Target, a quercetin dioxygenase-like cupin family protein from Micrococcus: MSTDPHTSPGPARPRVLADVAEHTDALADAEPGAAWRLTEDPRDLDVNLVRLPAGGRNEPFDGPGLDILVHVVAGTGTLHTADDDVPVRAGQLLWLPKHSRRGFTAGAEGLAWLTVHRRKPGLSIGTRPPEA

Starting design, an 83-residue minibinder: GIETATYEATDKKGNKYTVILSFDKRTGRILVIVISEKGEKLYFSYDSPDYIEPLKKFKKLKKELKKIKDINEIIKKIIEILK

Computed backbone of the complex, before any changes:
């Protein structure tokens, strides 16, 4: 049991985790990257709130072996796919199939989105080369 | 492409290690390989669906690992940044 007043290990019950609107103030000037993450332990899902400031760009990359649901929570921008550039805006749901190529460019207001996918630990350590 | 940085390190007994840090720009994957003088290898692999996060971690690793000579402190820093 944690005694640190600055950590909140969640009890295993339904509750409010966050208000995503609190992470979209001054979005145009936001630090790019994850502003909030689901930290429940144990959990079946990973959830991240990601931001790009005005004109910010997440270069296209080949995605992992996970399907990812995206909810655009604030701003406007462009989803770059292997085939085309797709305008996106707050309120939309996006589907990023496993292994798909994608990137984002934020509009003048910035762009913020939630990602949801099954849990996958990020770091692995071993004495054998990791699989491709 | 793949961006790579290489570092040399030692332990308290004077054994030497090579540390190879790489970032695959196509996938966002970070790989760190610690290689002993005898050729034994320890692999730290990191990826994430959020390409921005791996890039930030890679840049931080490059900045921090160049400052450290002790292999045990290097391994501790790798785990700290990548976990």

The binder's fourth strand pairs with the target's Gly122 to Gly126, and binder Tyr43 lies along the following stretch, out to target Pro130. The loop after that strand and the start of the first helix meet a second surface, which includes target Arg37, Asn58, Phe61 and His117. The structures are computed, and every statement about binding is a prediction from a modeled interface, not a measurement.

Trial 1, Lys56Tyr/Ile79Val, is predicted to leave binding about the same, so the starting design remains the incumbent. Tyr56 rests on target Pro32, replacing the lysine's hydrogen bond to that residue's backbone. The shorter Val79 only grazes target Ile125, where isoleucine packed. Either both changes matter little or they offset each other.

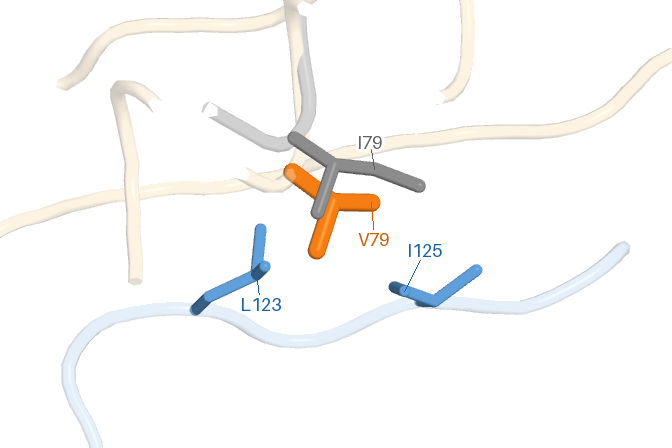
Ile79Val beside target Leu123 and Ile125, with the old side chain gray, the new one orange and target residues blue. Only one of the repeated predictions is pictured each time, with dashes for its possible hydrogen bonds; the discussion ignores those that don't recur across predictions.

Trial 2, Leu42Phe/Lys56Glu/Lys83Tyr, is predicted to weaken binding. The variant has no reliable placement on the target, so its contacts cannot be read. It alters both Leu42, which packs on target Ile125, and the hydrogen bond donor at 56.

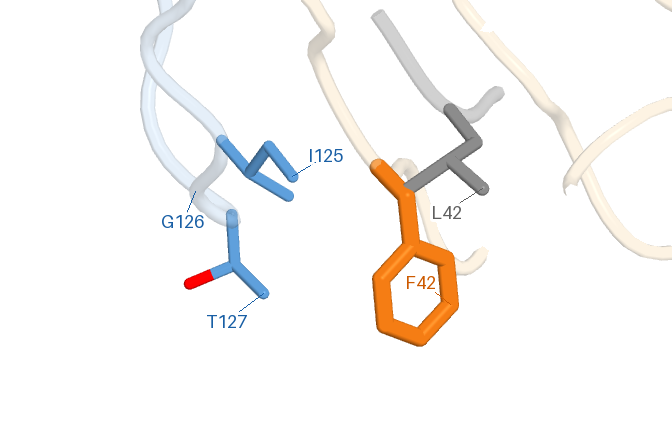
Leu42Phe near target Ile125, Gly126 and Thr127.

In trial 3, Thr27Val/Asp50Glu is predicted to strengthen binding and becomes the incumbent. Glutamate's extra methylene plausibly lets it pack on target Val50, which aspartate only brushed, and binder Glu53 gains a hydrogen bond to the backbone of target Ala34. Position 27 stays at the margin of target Phe61 and Asp62. The credit belongs to the pair.

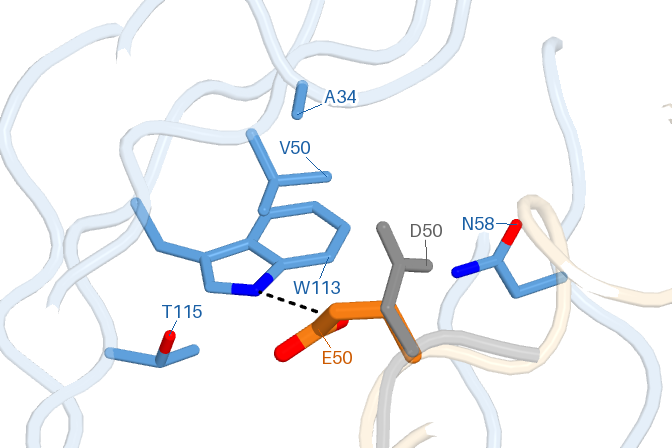
Asp50Glu among target Ala34, Val50, Asn58, Trp113 and Thr115.

Trial 4 makes Val27Thr/Lys41Arg/Ser45Asp, and predicted binding weakens. Asp45 keeps the serine's backbone pairing with target Ser124 and its packing on target Pro130, while 27 and 41 remain peripheral. The contacts do not explain the loss.

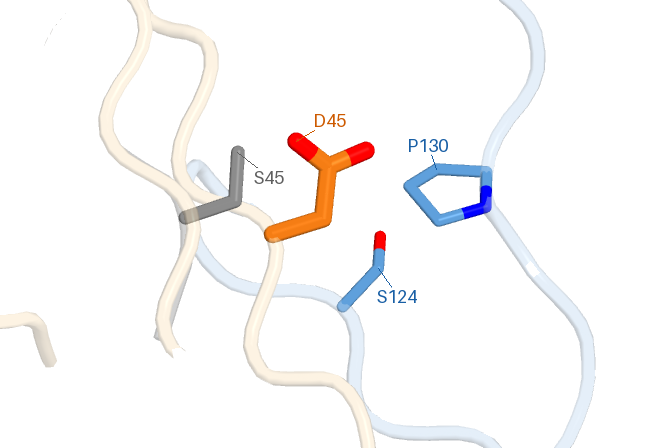
Ser45Asp with target Ser124 and Pro130.

Gly28Pro/Leu42Phe/Glu53Trp, trial 5, is predicted to weaken binding greatly. No dependable pose emerges. Tryptophan cannot replace Glu53's salt bridge to target Arg37, and proline may distort the binder's third strand, but neither is tested alone.

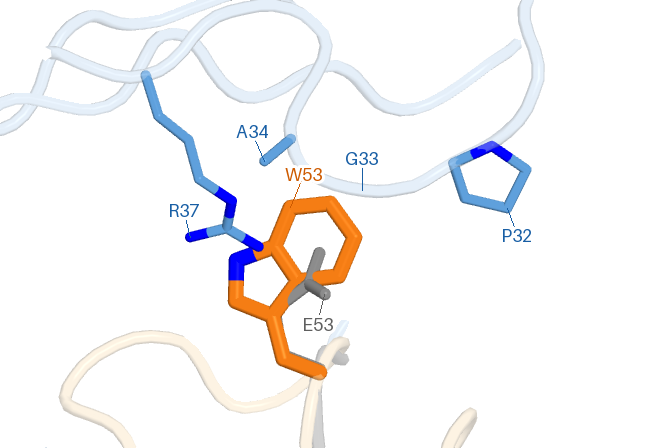
Glu53Trp, laid onto the incumbent's pose, near target Pro32, Gly33, Ala34 and Arg37.

With Glu50Gly/Ile52Phe in trial 6, binding is predicted to weaken. Phe52 packs on target Pro32, Leu52 and Asn58, but Gly50 has no side chain to reach target Val50. Binder Glu53 and Lys56 also lose their hydrogen bonds to the target backbone, suggesting that the helix sits differently.

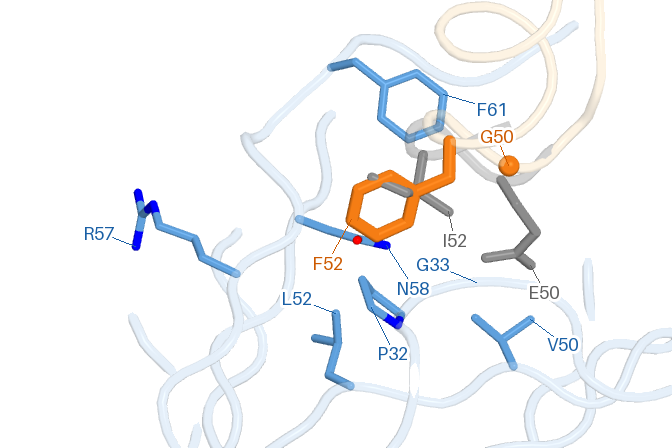
Ile52Phe and Glu50Gly with target Pro32, Val50, Leu52, Asn58 and Phe61.

Trial 7, Asp47Thr/Tyr51Gly/Lys56Ile, leaves predicted binding essentially unchanged and is not kept. Thr47 retains the backbone pairing with target Gly122 but loses the salt bridge to target Lys120. Gly51 gives up packing on target Glu59 and Phe61, and Ile56 the hydrogen bond to target Pro32. A new backbone hydrogen bond from binder Glu50 to target Asn58 may partly compensate.

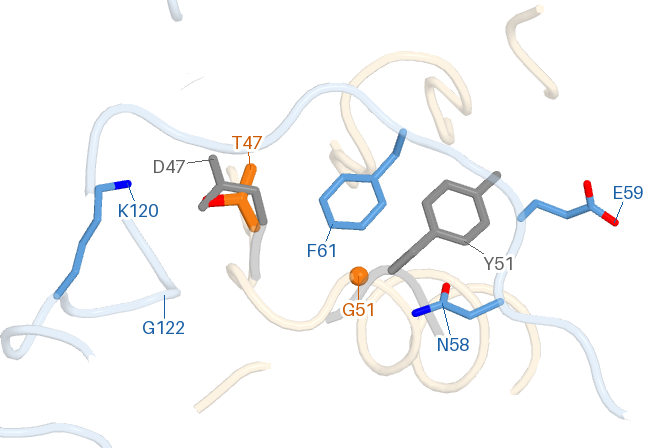
Asp47Thr and Tyr51Gly with target Asn58, Glu59, Phe61, Lys120 and Gly122.

Trial 8, Gly28Glu/Leu42Ile/Asp47Lys, is predicted to weaken binding sharply. Lys47 reaches target Asp62 and Pro64, but replaces the salt bridge partner of target Lys120 with a like charge. Ile42 largely comes off target Ile125, and the helix loses its hydrogen bonds to target Pro32 and Ala34. Glu28's packing on target Phe61 and a new salt bridge from binder Glu50 to target Arg37 apparently cannot make up for this.

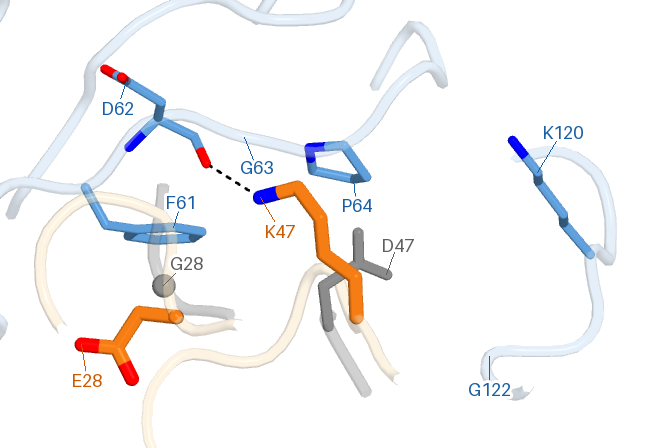
Asp47Lys and Gly28Glu with target Phe61, Asp62, Pro64, Lys120 and Gly122.

For trial 9, Arg29Ile/Leu82Met, the prediction is much weaker binding. In the incumbent, Arg29 lies lightly against target Glu131 and Leu82 packs on target Leu123. The variant cannot be placed with confidence, leaving the cause open.

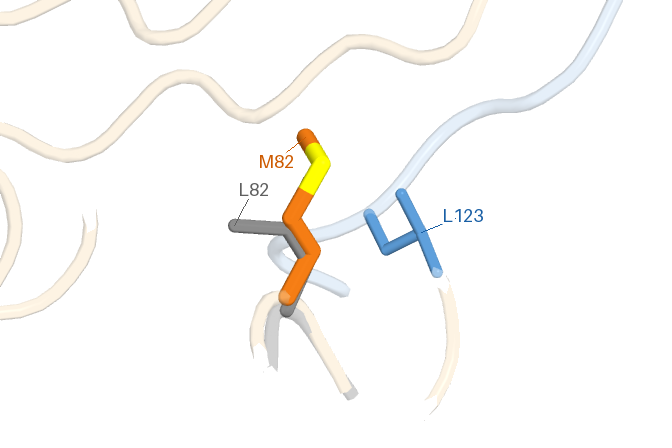
Leu82Met, laid onto the incumbent's pose, beside target Leu123.

Trial 10, Gly28Ala/Tyr51Gly/Lys56Ile, is predicted to strengthen binding greatly and takes over as the incumbent. Ala28's methyl group packs on target Phe61 as the ring at 51 leaves it, and Ile56 lightly touches target Pro32 and Gly33. Binder Pro49 gains packing on target Leu66 and Lys120 and a backbone hydrogen bond to target Arg102, as though the loop has settled deeper. Trial 7 shares the substitutions at 51 and 56, so the difference between them lies in adding Ala28, keeping Asp47, or both.

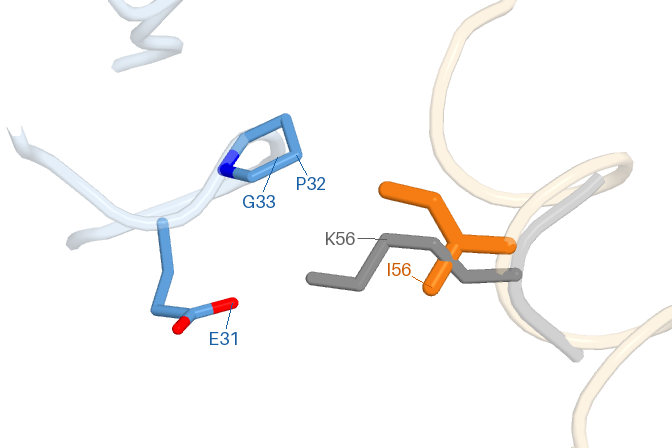
Lys56Ile beside target Glu31, Pro32 and Gly33.

In trial 11, Arg26Tyr/Val27Asn/Pro49Tyr is predicted to weaken binding substantially. The model finds no convincing pose. Tyr26 cannot form arginine's salt bridge with target Asp62, and Tyr49 may be too bulky for the proline's place among target Pro64, Leu66, Ile68 and His117.

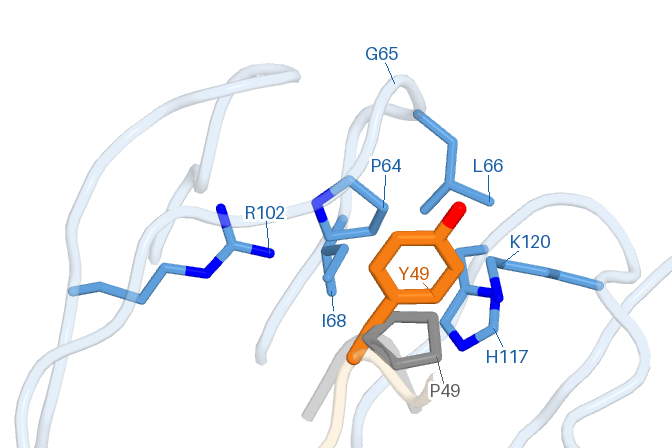
Pro49Tyr, laid onto the incumbent's pose, among target Pro64, Leu66, Ile68, Arg102, His117 and Lys120.

Trial 12 introduces Leu31Phe/Phe44Thr/Ile52Phe, and predicted binding falls steeply. Phe31 still packs on target Pro130, but the small, polar Thr44 gives up packing on target Leu123 and Ile125. Phe52 loses target Leu52, while binder Glu50 and Glu53 come away from target Val50 and Ala34. As in trial 6, a ring at 52 coincides with disturbed neighbors.

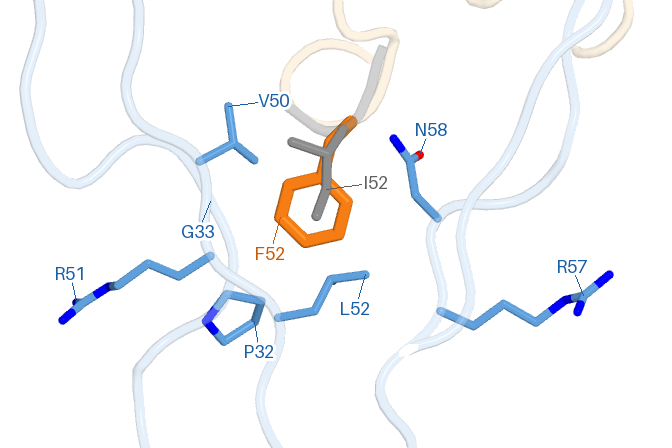
Ile52Phe with target Pro32, Gly33, Val50, Leu52 and Asn58.

Val27Thr/Gly51Tyr, trial 13, is predicted to weaken binding markedly. The restored tyrosine packs on target Glu59 and Phe61 again, yet binder Pro49 loses the contacts it gained in trial 10. This suggests that glycine at 51 helps the loop seat in this design, although Thr27, with its contacts unchanged, may share the blame.

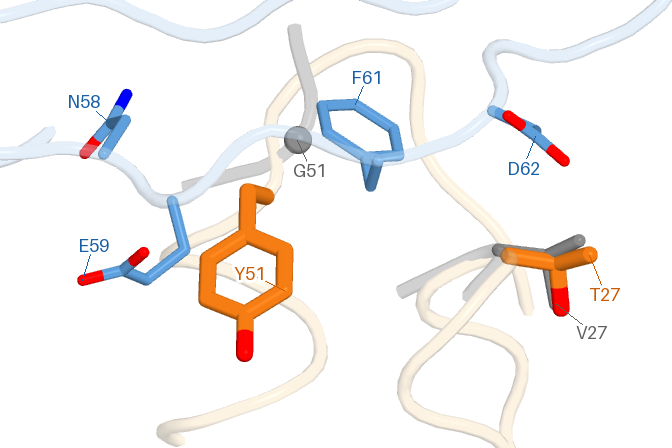
Gly51Tyr and Val27Thr with target Asn58, Glu59, Phe61 and Asp62.

Trial 14, Phe44Ile/Ile52Val, is predicted to strengthen binding and is the new incumbent. Ile44 lets go of target Leu123 but, unlike threonine, keeps hydrophobic packing on target Ile125. Val52 retains target Asn58 and exchanges target Pro32, Gly33 and Leu52 for target Val50 and Trp113, so the smaller side chain may fit further in. The gain comes despite binder Lys57 approaching the like charge of target Arg37.

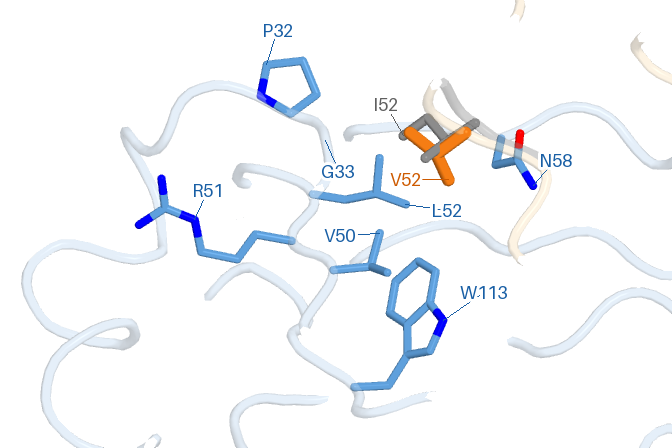
Ile52Val among target Pro32, Gly33, Val50, Leu52, Asn58 and Trp113.

In trial 15, Ala28Gln/Tyr43Glu is predicted to weaken binding severely. Gln28 still packs on target Phe61. Glu43 gains a salt bridge to target Arg128 but loses the ring's packing on target Thr127, Pro129 and Pro130, and binder Arg29, Leu31 and Leu42 lose contacts along the same segment. A charge pair seems a poor substitute for a broad aromatic surface here.

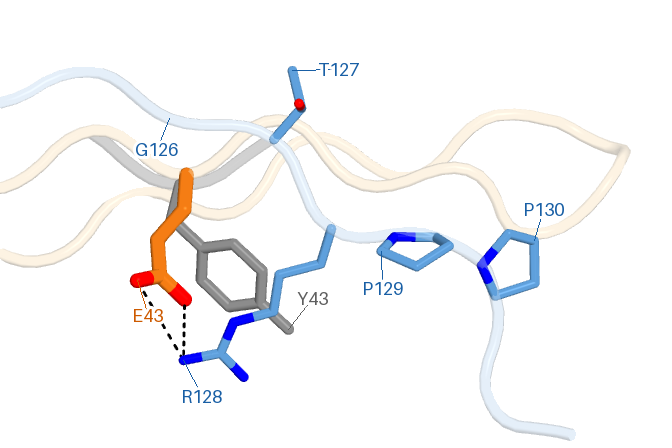
Tyr43Glu along target Gly126 to Pro130.

Trial 16, Arg29His/Tyr43Val, is predicted to weaken binding considerably. His29 drops the arginine's hydrogen bond to the backbone of target Glu131. Val43 keeps the strand pairing with target Gly126 but falls short of target Pro130, and binder Leu42 comes off target Ile125.

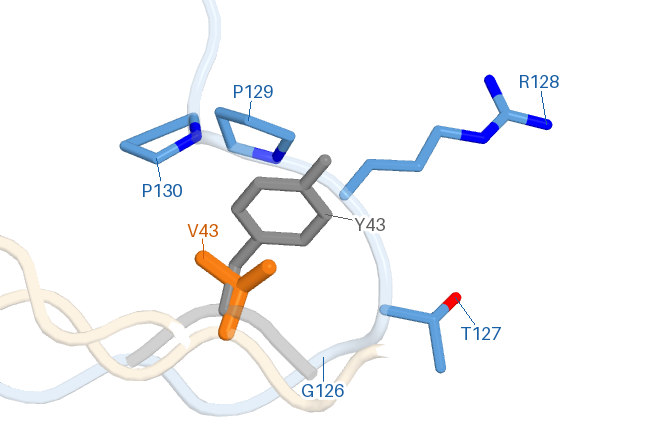
Tyr43Val along target Gly126 to Pro130.

With Lys25Leu/Tyr43Arg/Pro49Asp in trial 17, predicted binding is far weaker. There is no trustworthy pose to inspect. Position 25 is peripheral in the incumbent, so the likelier causes are a positive charge beside target Arg128 and a carboxylate in Pro49's largely nonpolar pocket.

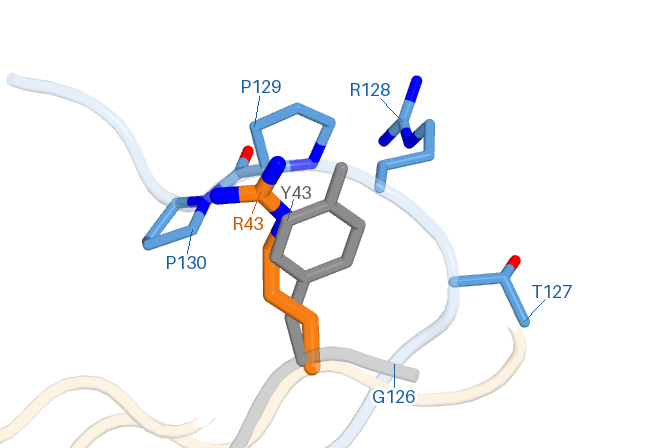
Tyr43Arg, laid onto the incumbent's pose, along target Gly126 to Pro130.

Trial 18, Val27Thr/Val52Ile, is predicted to weaken binding. Ile52 keeps target Asn58 but loses target Val50 and Trp113, and binder Ile56 leaves target Pro32, though binder Glu50 gains hydrogen bonds to target Asn48 and Asn58. This supports valine at 52, with the caveat that Thr27 is also present in the weakened variants of trials 4 and 13.

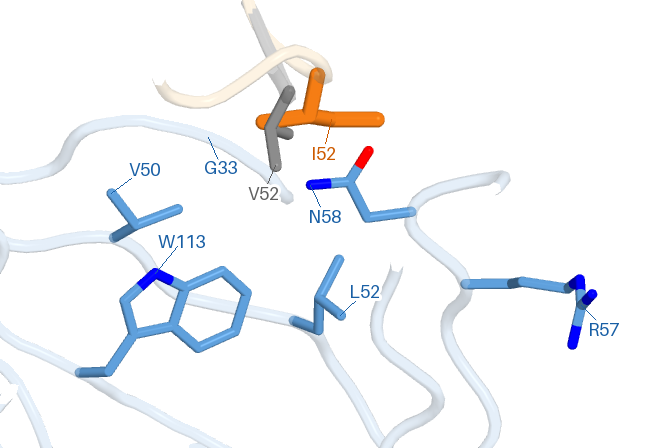
Val52Ile with target Gly33, Val50, Leu52, Asn58 and Trp113.

Leu31Met/Tyr43Val/Ile79Leu, trial 19, is predicted to weaken binding heavily. Met31 adds packing on target Pro129, but Val43 again misses target Pro130, and Leu79 only skims target Ile125. Binder Arg29 and Leu42 lose their contacts too, so the ring at 43 may help hold this whole segment in place.

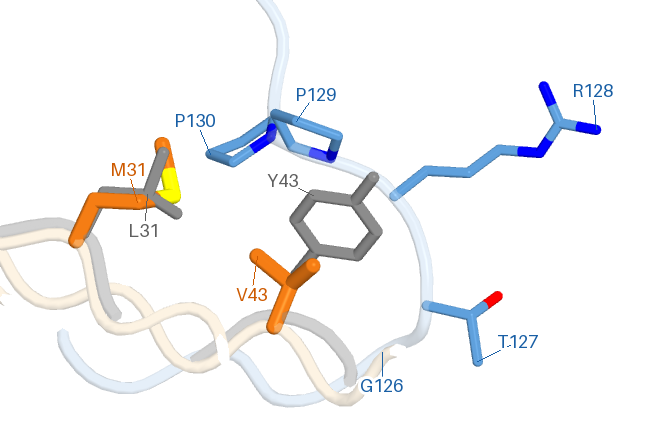
Tyr43Val and Leu31Met along target Gly126 to Pro130.

The best design is the incumbent from trial 14, with a confidently modeled interface and far stronger predicted binding than the start. It carries Thr27Val/Gly28Ala/Phe44Ile/Asp50Glu/Tyr51Gly/Ile52Val/Lys56Ile.

Final sequence: GIETATYEATDKKGNKYTVILSFDKRVARILVIVISEKGEKLYISYDSPEGVEPLIKFKKLKKELKKIKDINEIIKKIIEILK

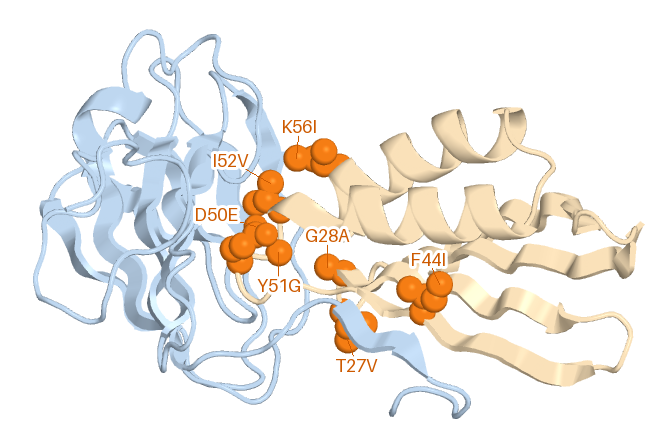
The final complex, with the target pale blue, the binder pale orange and side chains that differ from the start as orange spheres.

The predictions favor a binder strand that pairs with target Gly122, Ser124 and Gly126 and is flanked by hydrophobic side chains: Leu42, Ile44 and Ile79 on target Ile125, and Tyr46 and Leu82 on target Leu123. Tyr43 should stay to cover target Thr127 to Pro130, since every variant replacing it has much weaker predicted binding.

On the second surface, the models favor compact residues: Ala28 on target Phe61, Pro49 in the pocket by target Leu66 and His117, glycine at 51, and Val52 against target Val50 and Trp113. Glu50 also packs on target Val50. The favored salt bridges join binder Arg26, Asp47 and Glu53 to target Asp62, Lys120 and Arg37, respectively, while position 56 appears more tolerant. The changes to avoid are rings at 42, 49 or 52, threonine at 27 or 44, a positive charge at 47, and a return to tyrosine at 51. Each was tried only alongside other substitutions, so these preferences remain inferences.